Scientist: The target is phosphoribosylpyrophosphate synthetase from Chitinophagaceae, possibly a single domain of it: MKNYESLDNALSDLREKGYEDDFTTQTSCLYCSDLDMRLDPEDFHVDEIDRVDGNSNQGNGKMLYAISSSAGVKGTIVVDGDSAA

The starting binder is a nanobody of 124 residues: DVQLVESGGGLVQPGGSLRLSCAASGRTRSIFNMGWFRQAPGKEREFIGAIHWILGITYYAVSEKGRFTISRDNSKNTLYLQMNSLRPEDTAVYYCAAGTNYDISKGSEDYDYWGQGTLVTVSS

Computed backbone of the complex, before any changes:
Amino acid sequence: MKNYESLDNALSDLREKGYEDDFTTQTSCLYCSDLDMRLDPEDFHVDEIDRVDGNSNQGNGKMLYAISSSAGVKGTIVVDGDSAA
Amino acid sequence: DVQLVESGGGLVQPGGSLRLSCAASGRTRSIFNMGWFRQAPGKEREFIGAIHWILGITYYAVSEKGRFTISRDNSKNTLYLQMNSLRPEDTAVYYCAAGTNYDISKGSEDYDYWGQGTLVTVSS
């Protein structure tokens, strides 16, 4: 787990590793709107998690999840706040 | 350093319903998955389903079909198992489990903390 001061830097690093798509969570799956793709839990893995520190203006950090799928699509999820803390 | 306490078990007639609860306490901020397992007499512990606590994704064993629903309350520290249309073969000790693995976790080996279990008996 890496700690970043900037979300843009964190996303850039993951994009260089091939995590180029954006996923969002739904009740029982992940969804990528650009690909109109749903990933069920048996079809994806969380490869790493990274933390983005909050700044004094916002007061909250973020968690960044690197997701890979059995179909080869790789992307990220950004979750507000330090949910693991 | 994480404690899990199940409640809500008991005797119920076939066709009935029960809602089990699992209260988590202690240092819960490292928990990524919370889920339910059960163990009937003479059988291996069986995965029922879980929530990825951070992603908010609910998932179930492939064999599980529609009678059981996993949810959590808004406080984020309590997991529920709603069991409907209960049958005698659902008789088992039901366990709450919590894990620090951040991936989807369906095996008992993926879970680090376990409750004491609550007995559900389905009998007329």

Where do they meet?

Colleague: Largely along the target's strands. Numbering each chain sequentially, without an antibody scheme, the binder's CDR2 loop lies against target L30, P41, F44 and Y65. CDR3 follows target H45 through I49, and CDR1 reaches I49 and the target's C-terminal end. All structures and binding effects here are computed, not measured.

Scientist: Does changing the binder by Y59F make it bind more tightly or more loosely?

Colleague: More tightly, by prediction, so this becomes the baseline. The CDR2 tyrosine rests against target P41, while phenylalanine touches both P41 and E42 in that helix. Dropping the hydroxyl may let the ring settle better, though contacts shift elsewhere too, with binder H52 now meeting target F44.

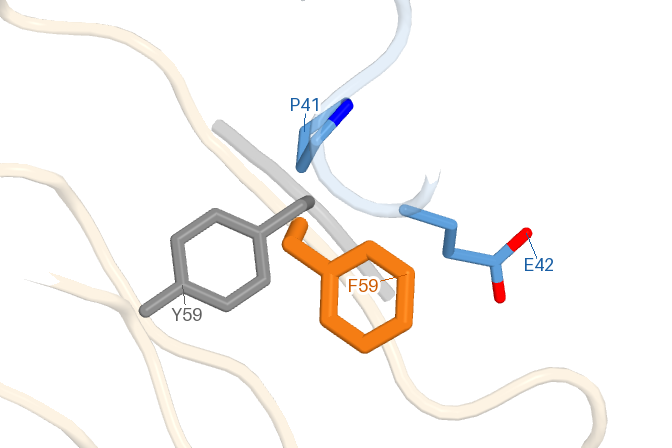
Y59F beside target P41 and E42, with the old side chain gray, the new one orange and target residues blue. In every panel, a dashed line is a polar contact in that particular model; a bond that most other predictions lack is treated as absent in the text.

Scientist: Is binding lost with L55W and D103Y together?

Colleague: Yes, predicted binding declines sharply, and the baseline stays. Binder L55 nestles against target T25, Y65 and I77, while binder D103 hydrogen-bonds to target H45 and the V46 backbone. The variant cannot be placed reliably. Either bulky ring might disrupt the fit, but this step cannot separate them.

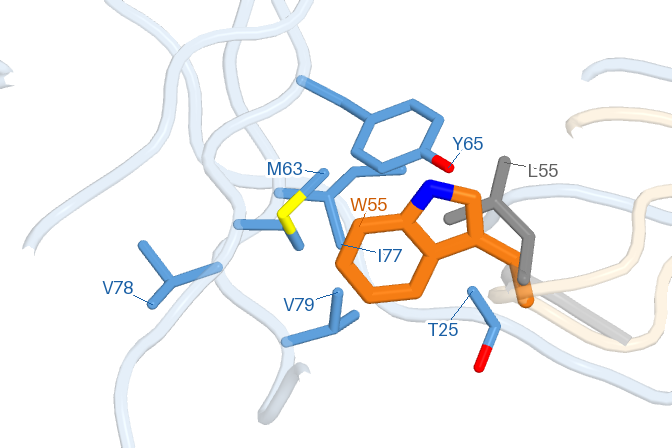
L55W, laid onto the earlier design's pose, near target T25, Y65 and I77.

Scientist: How does Y102V affect recognition of the target?

Colleague: Predicted recognition suffers badly, so tyrosine stays. Its ring in CDR3 spans target V46, E48 and I49, and with valine no dependable binding arrangement emerges. A short, branched side chain probably cannot cover that stretch of strand.

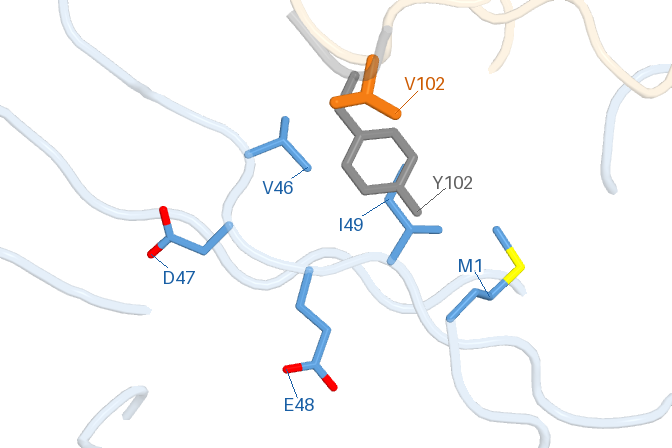
Y102V beside target V46, E48 and I49.

Scientist: Is I54Y likely to make the binder stickier?

Colleague: Yes, it is predicted to be stickier, and the change is kept. Isoleucine touches only target Y65. Tyrosine extends from CDR2 to target M63, G81 and D82 as well, and hydrogen-bonds to D82. A ring with a polar tip plausibly suits this spot, where hydrophobic strand residues meet an acidic loop.

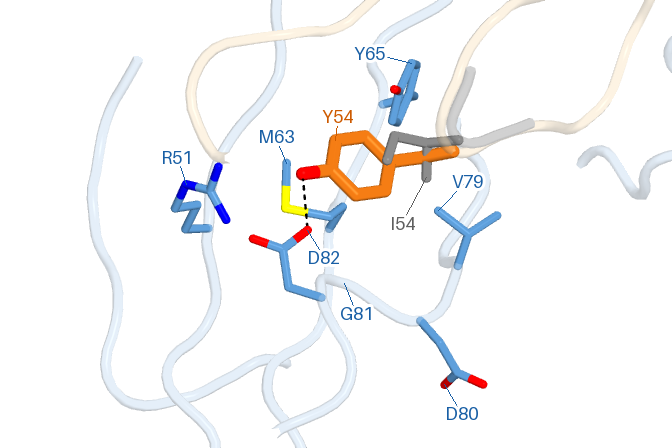
I54Y among target M63, Y65, G81 and D82.

Scientist: Does the Y102F variant bind more tightly or more loosely than the baseline?

Colleague: Neither; it is expected to bind about as well, and is not adopted. Phenylalanine keeps the contacts with target V46, E48 and I49 and adds M1. Set beside the valine result, this suggests that the ring matters more than its hydroxyl.

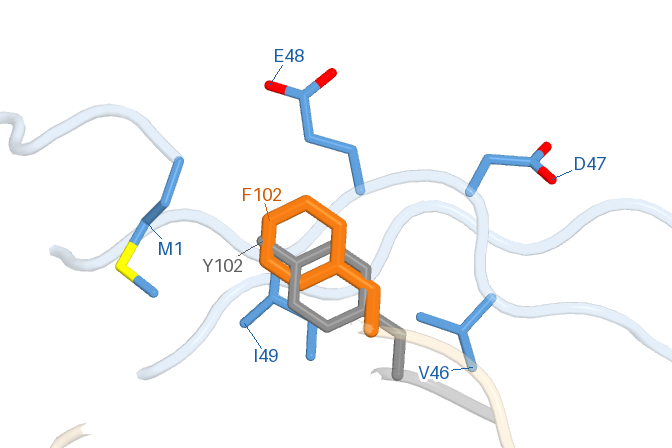
Y102F beside target M1, V46, E48 and I49.

Scientist: Is binding lost when Y54I accompanies Y102F?

Colleague: Yes, computed binding falls steeply, so both tyrosines remain. Isoleucine touches target Y65 and V79 but gives up M63, G81 and D82, including the hydrogen bond. Binder F102 still covers its strand. Since Y102F alone makes little difference, the loss points mainly to position 54.

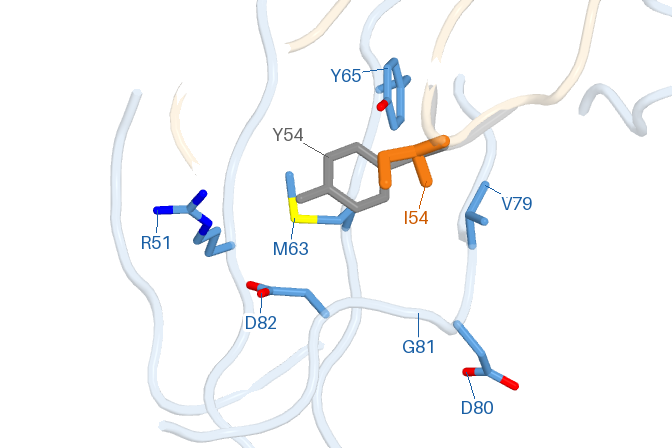
Y54I among target M63, Y65, V79 and D82.

Scientist: Could you help me understand what G56Q does to recognition?

Colleague: Modelled recognition looks essentially the same, and glycine stays. Either residue at this CDR2 position only grazes target T27, so the added amide apparently finds no useful partner.

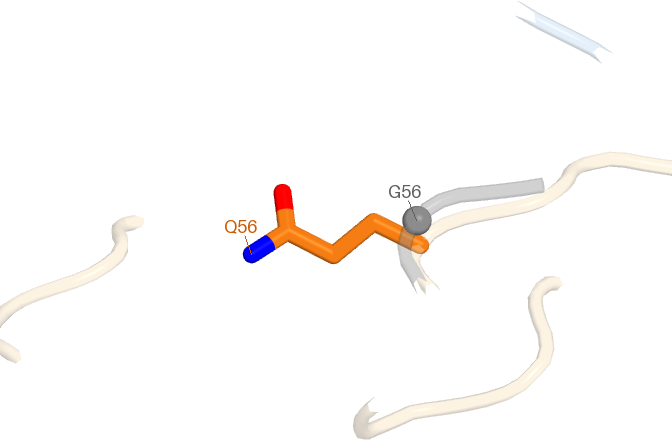
G56Q, with no target residue near enough to be drawn.

Scientist: Is F59R likely to make the binder stickier?

Colleague: No, predicted binding is about unchanged, and phenylalanine stays. Arginine keeps the contact with target P41 but loses E42. Opposite charges might suggest a salt bridge to that glutamate, but none appears.

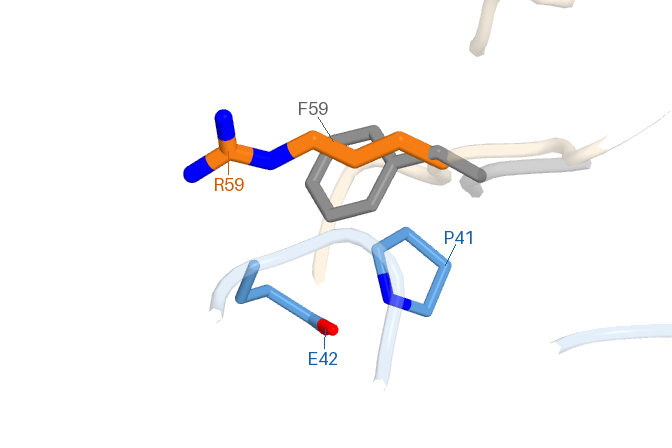
F59R beside target P41 and E42.

Scientist: With L55N, is the hold tighter or looser?

Colleague: Far looser, the prediction says, so leucine is retained. It lies against target T25 and Y65, whereas the asparagine variant has no trustworthy placement. The two side chains are similar in size, which suggests that a polar amide is poorly suited to this largely hydrophobic patch.

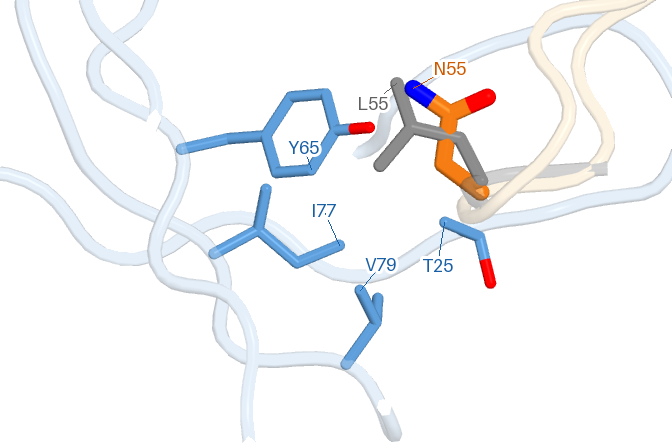
L55N, overlaid on the earlier design's pose, near target T25, Y65, I77 and V79.

Scientist: Is binding lost with T58A and D103N?

Colleague: No, predicted binding improves, and both enter the baseline. Binder T58 skims target T27, S28 and P41, while alanine skims only P41. In CDR3, asparagine keeps aspartate's hydrogen bonds to target H45 and the V46 backbone. Removing a negative charge near target D47 and E48 might help, but the contacts show no clear cause, and neither change can be credited alone.

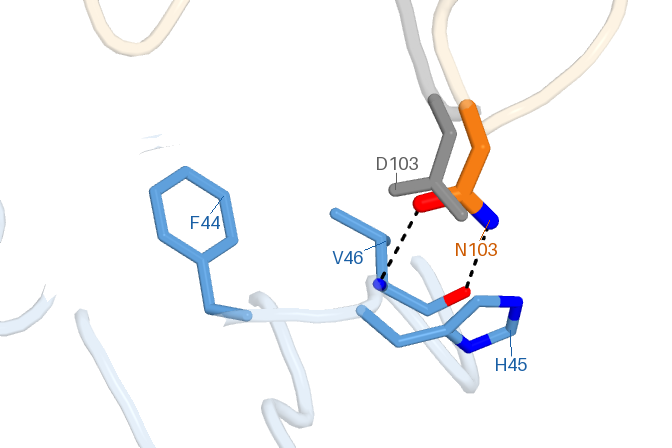
D103N beside target F44, H45 and V46.

Scientist: What does L55W by itself do to recognition?

Colleague: Recognition suffers greatly in the prediction, and the change is dropped. In this baseline, leucine touches target F44 and Y65. Tryptophan adds T25, L30, I67 and I77, but binder I57 loses its contact with target F44. The large ring may crowd its neighbours, so touching more of the target need not mean fitting better.

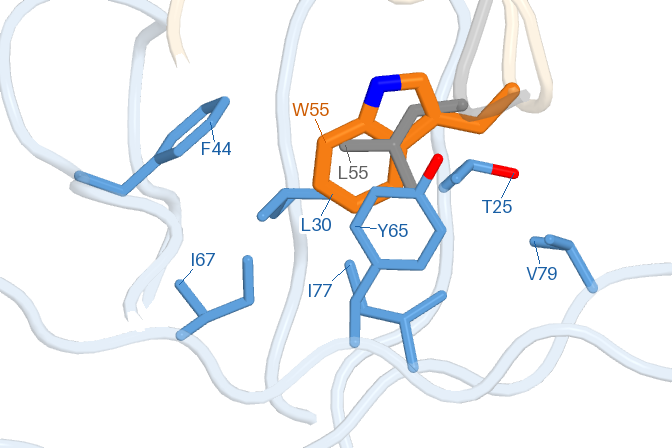
L55W among target T25, L30, F44, Y65, I67 and I77.

Scientist: Would I57M make the binder stickier?

Colleague: No, it is expected to be about as sticky, so isoleucine stays. Both side chains reach from CDR2 to target S28, C29, L30, P41 and F44. This patch seems to accept either a branched or a flexible hydrophobic group.

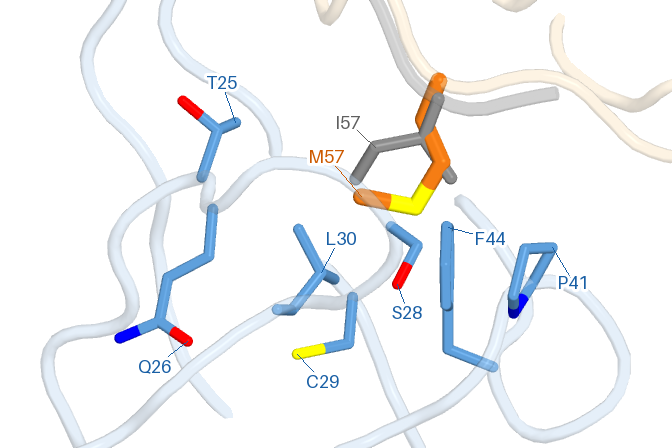
I57M against target S28, C29, L30, P41 and F44.

Scientist: Do F32Y and N103D together tighten or loosen binding?

Colleague: They loosen it, as modelled, and neither is kept. In CDR1, tyrosine retains phenylalanine's contacts with target M1 and I49 and adds M63. Aspartate preserves the hydrogen bonds at 103 but restores the charge. Meanwhile, binder Y54 loses its packing and hydrogen bond with target D82. That loss or the charge could matter, and the two changes cannot be disentangled.

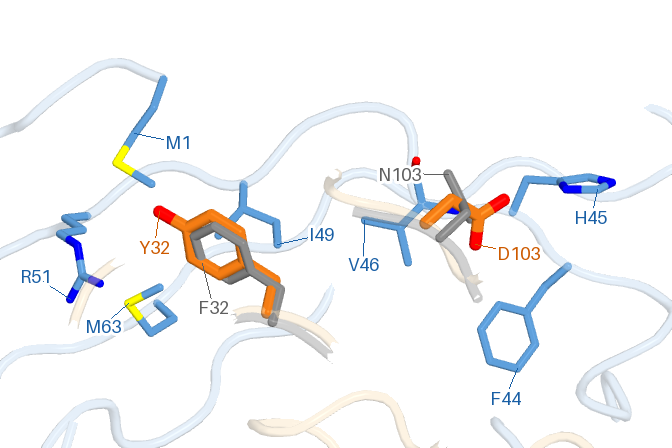
F32Y and N103D with target M1, H45, V46, I49 and M63.

Scientist: Is binding lost with R29Y?

Colleague: No, computed binding is preserved, and the baseline stands. This CDR1 arginine lies against target R51, bringing positive charges together. Tyrosine removes both the packing and the charge pairing, perhaps with offsetting effects, while the binder's backbone still hydrogen-bonds to R51.

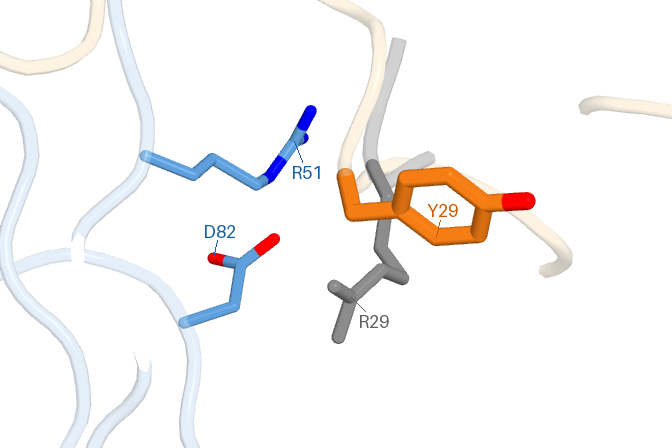
R29Y near target R51 and D82.

Scientist: I wonder how A58R with Y102F affects recognition.

Colleague: Predicted recognition suffers severely, so both are left out. Binder A58 only brushes target P41, while binder Y102 covers its strand and now hydrogen-bonds to the backbone of target M1. The variant's position is too uncertain to read contacts from. The earlier tolerance of Y102F casts suspicion on the long, charged arginine, although the hydroxyl could matter more in this baseline.

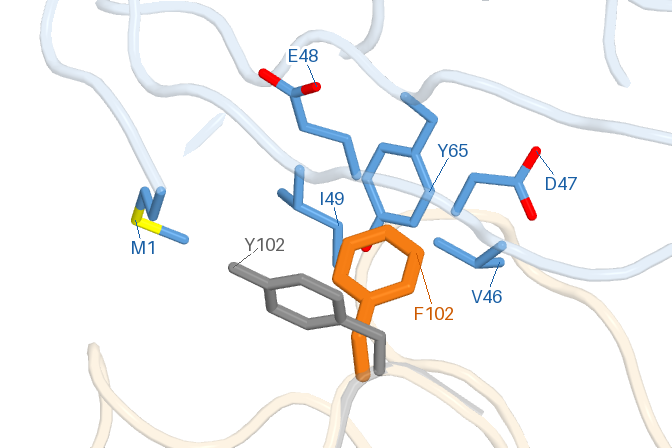
Y102F, superimposed on the earlier design's pose, near target M1, V46, E48 and I49.

Scientist: Is L55Y likely to make it stickier?

Colleague: No, it is predicted to be much less sticky, and leucine remains. Tyrosine keeps target F44 and Y65 and adds T25, L30 and I77, so the contacts alone do not explain the drop. As with tryptophan, an aromatic ring may simply be a poor shape for this space.

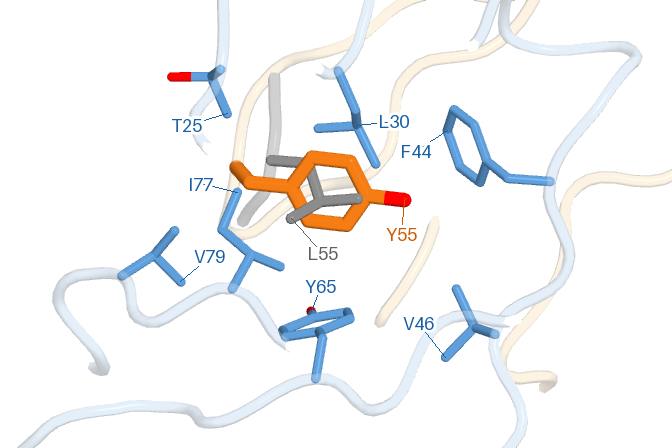
L55Y among target T25, L30, F44, Y65 and I77.

Scientist: Does the R29S variant hold more tightly or more loosely?

Colleague: Neither; its modelled binding is similar, and arginine stays. Serine sheds the packing and like charge beside target R51 but keeps the backbone hydrogen bond. With such different residues faring alike, the side chain here appears to matter little.

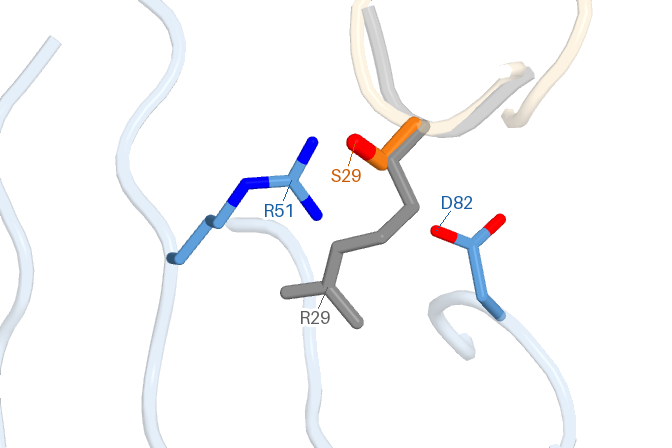
R29S near target R51 and D82.

Scientist: Is binding lost with I57T?

Colleague: Yes, predicted binding declines, so isoleucine is kept. Threonine still touches target S28 and C29 but lets go of L30, P41 and F44. It is probably too short and polar for the hydrophobic surface that isoleucine and methionine both cover.

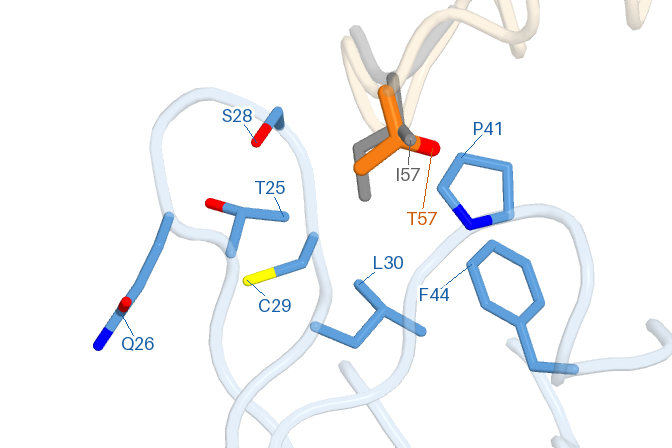
I57T near target S28, C29, L30, P41 and F44.

Scientist: Which design comes out best overall?

Colleague: The one carrying I54Y, T58A, Y59F and D103N. It is predicted to bind far better than the start, with a confidently modelled interface: DVQLVESGGGLVQPGGSLRLSCAASGRTRSIFNMGWFRQAPGKEREFIGAIHWYLGIAFYAVSEKGRFTISRDNSKNTLYLQMNSLRPEDTAVYYCAAGTNYNISKGSEDYDYWGQGTLVTVSS

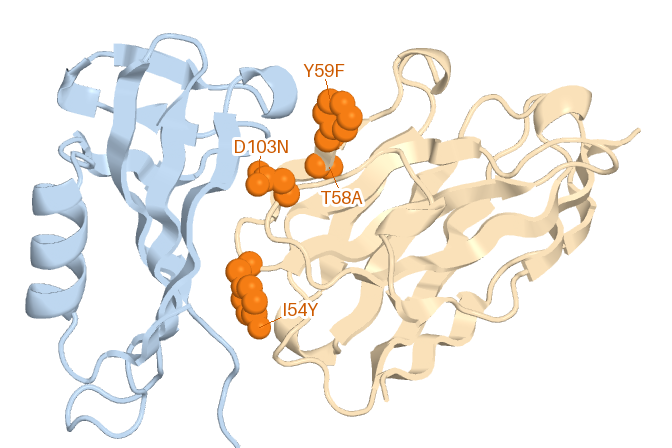
The whole final complex, with the target pale blue, the binder pale orange and side chains that differ from the start as orange spheres.

Scientist: So what does this target want from a binder?

Colleague: The predictions favor a closely fitted, hydrophobic CDR2. That means tyrosine at 54, reaching from target M63 and Y65 to D82, and leucine at 55, against target F44 and Y65. Isoleucine or methionine at 57 covers target L30, P41 and F44. At 59, beside target P41, phenylalanine does better than tyrosine, with arginine comparable to phenylalanine.

In CDR3, they favor an aromatic ring at 102 across target V46, E48 and I49, and a small hydrogen-bonding residue at 103 facing target H45 and the V46 backbone. Asparagine there is favored together with alanine at 58, though neither is assessed alone. Binder positions 29 and 56 look tolerant.

The predictions argue against asparagine or large rings at 55, threonine at 57, and trading the rings at 54 or 102 for smaller branched side chains. Arginine at 58 and tyrosine at 32 or 103 are suspect, but only from paired changes. Fit and polarity appear to be better guides here than added contact alone.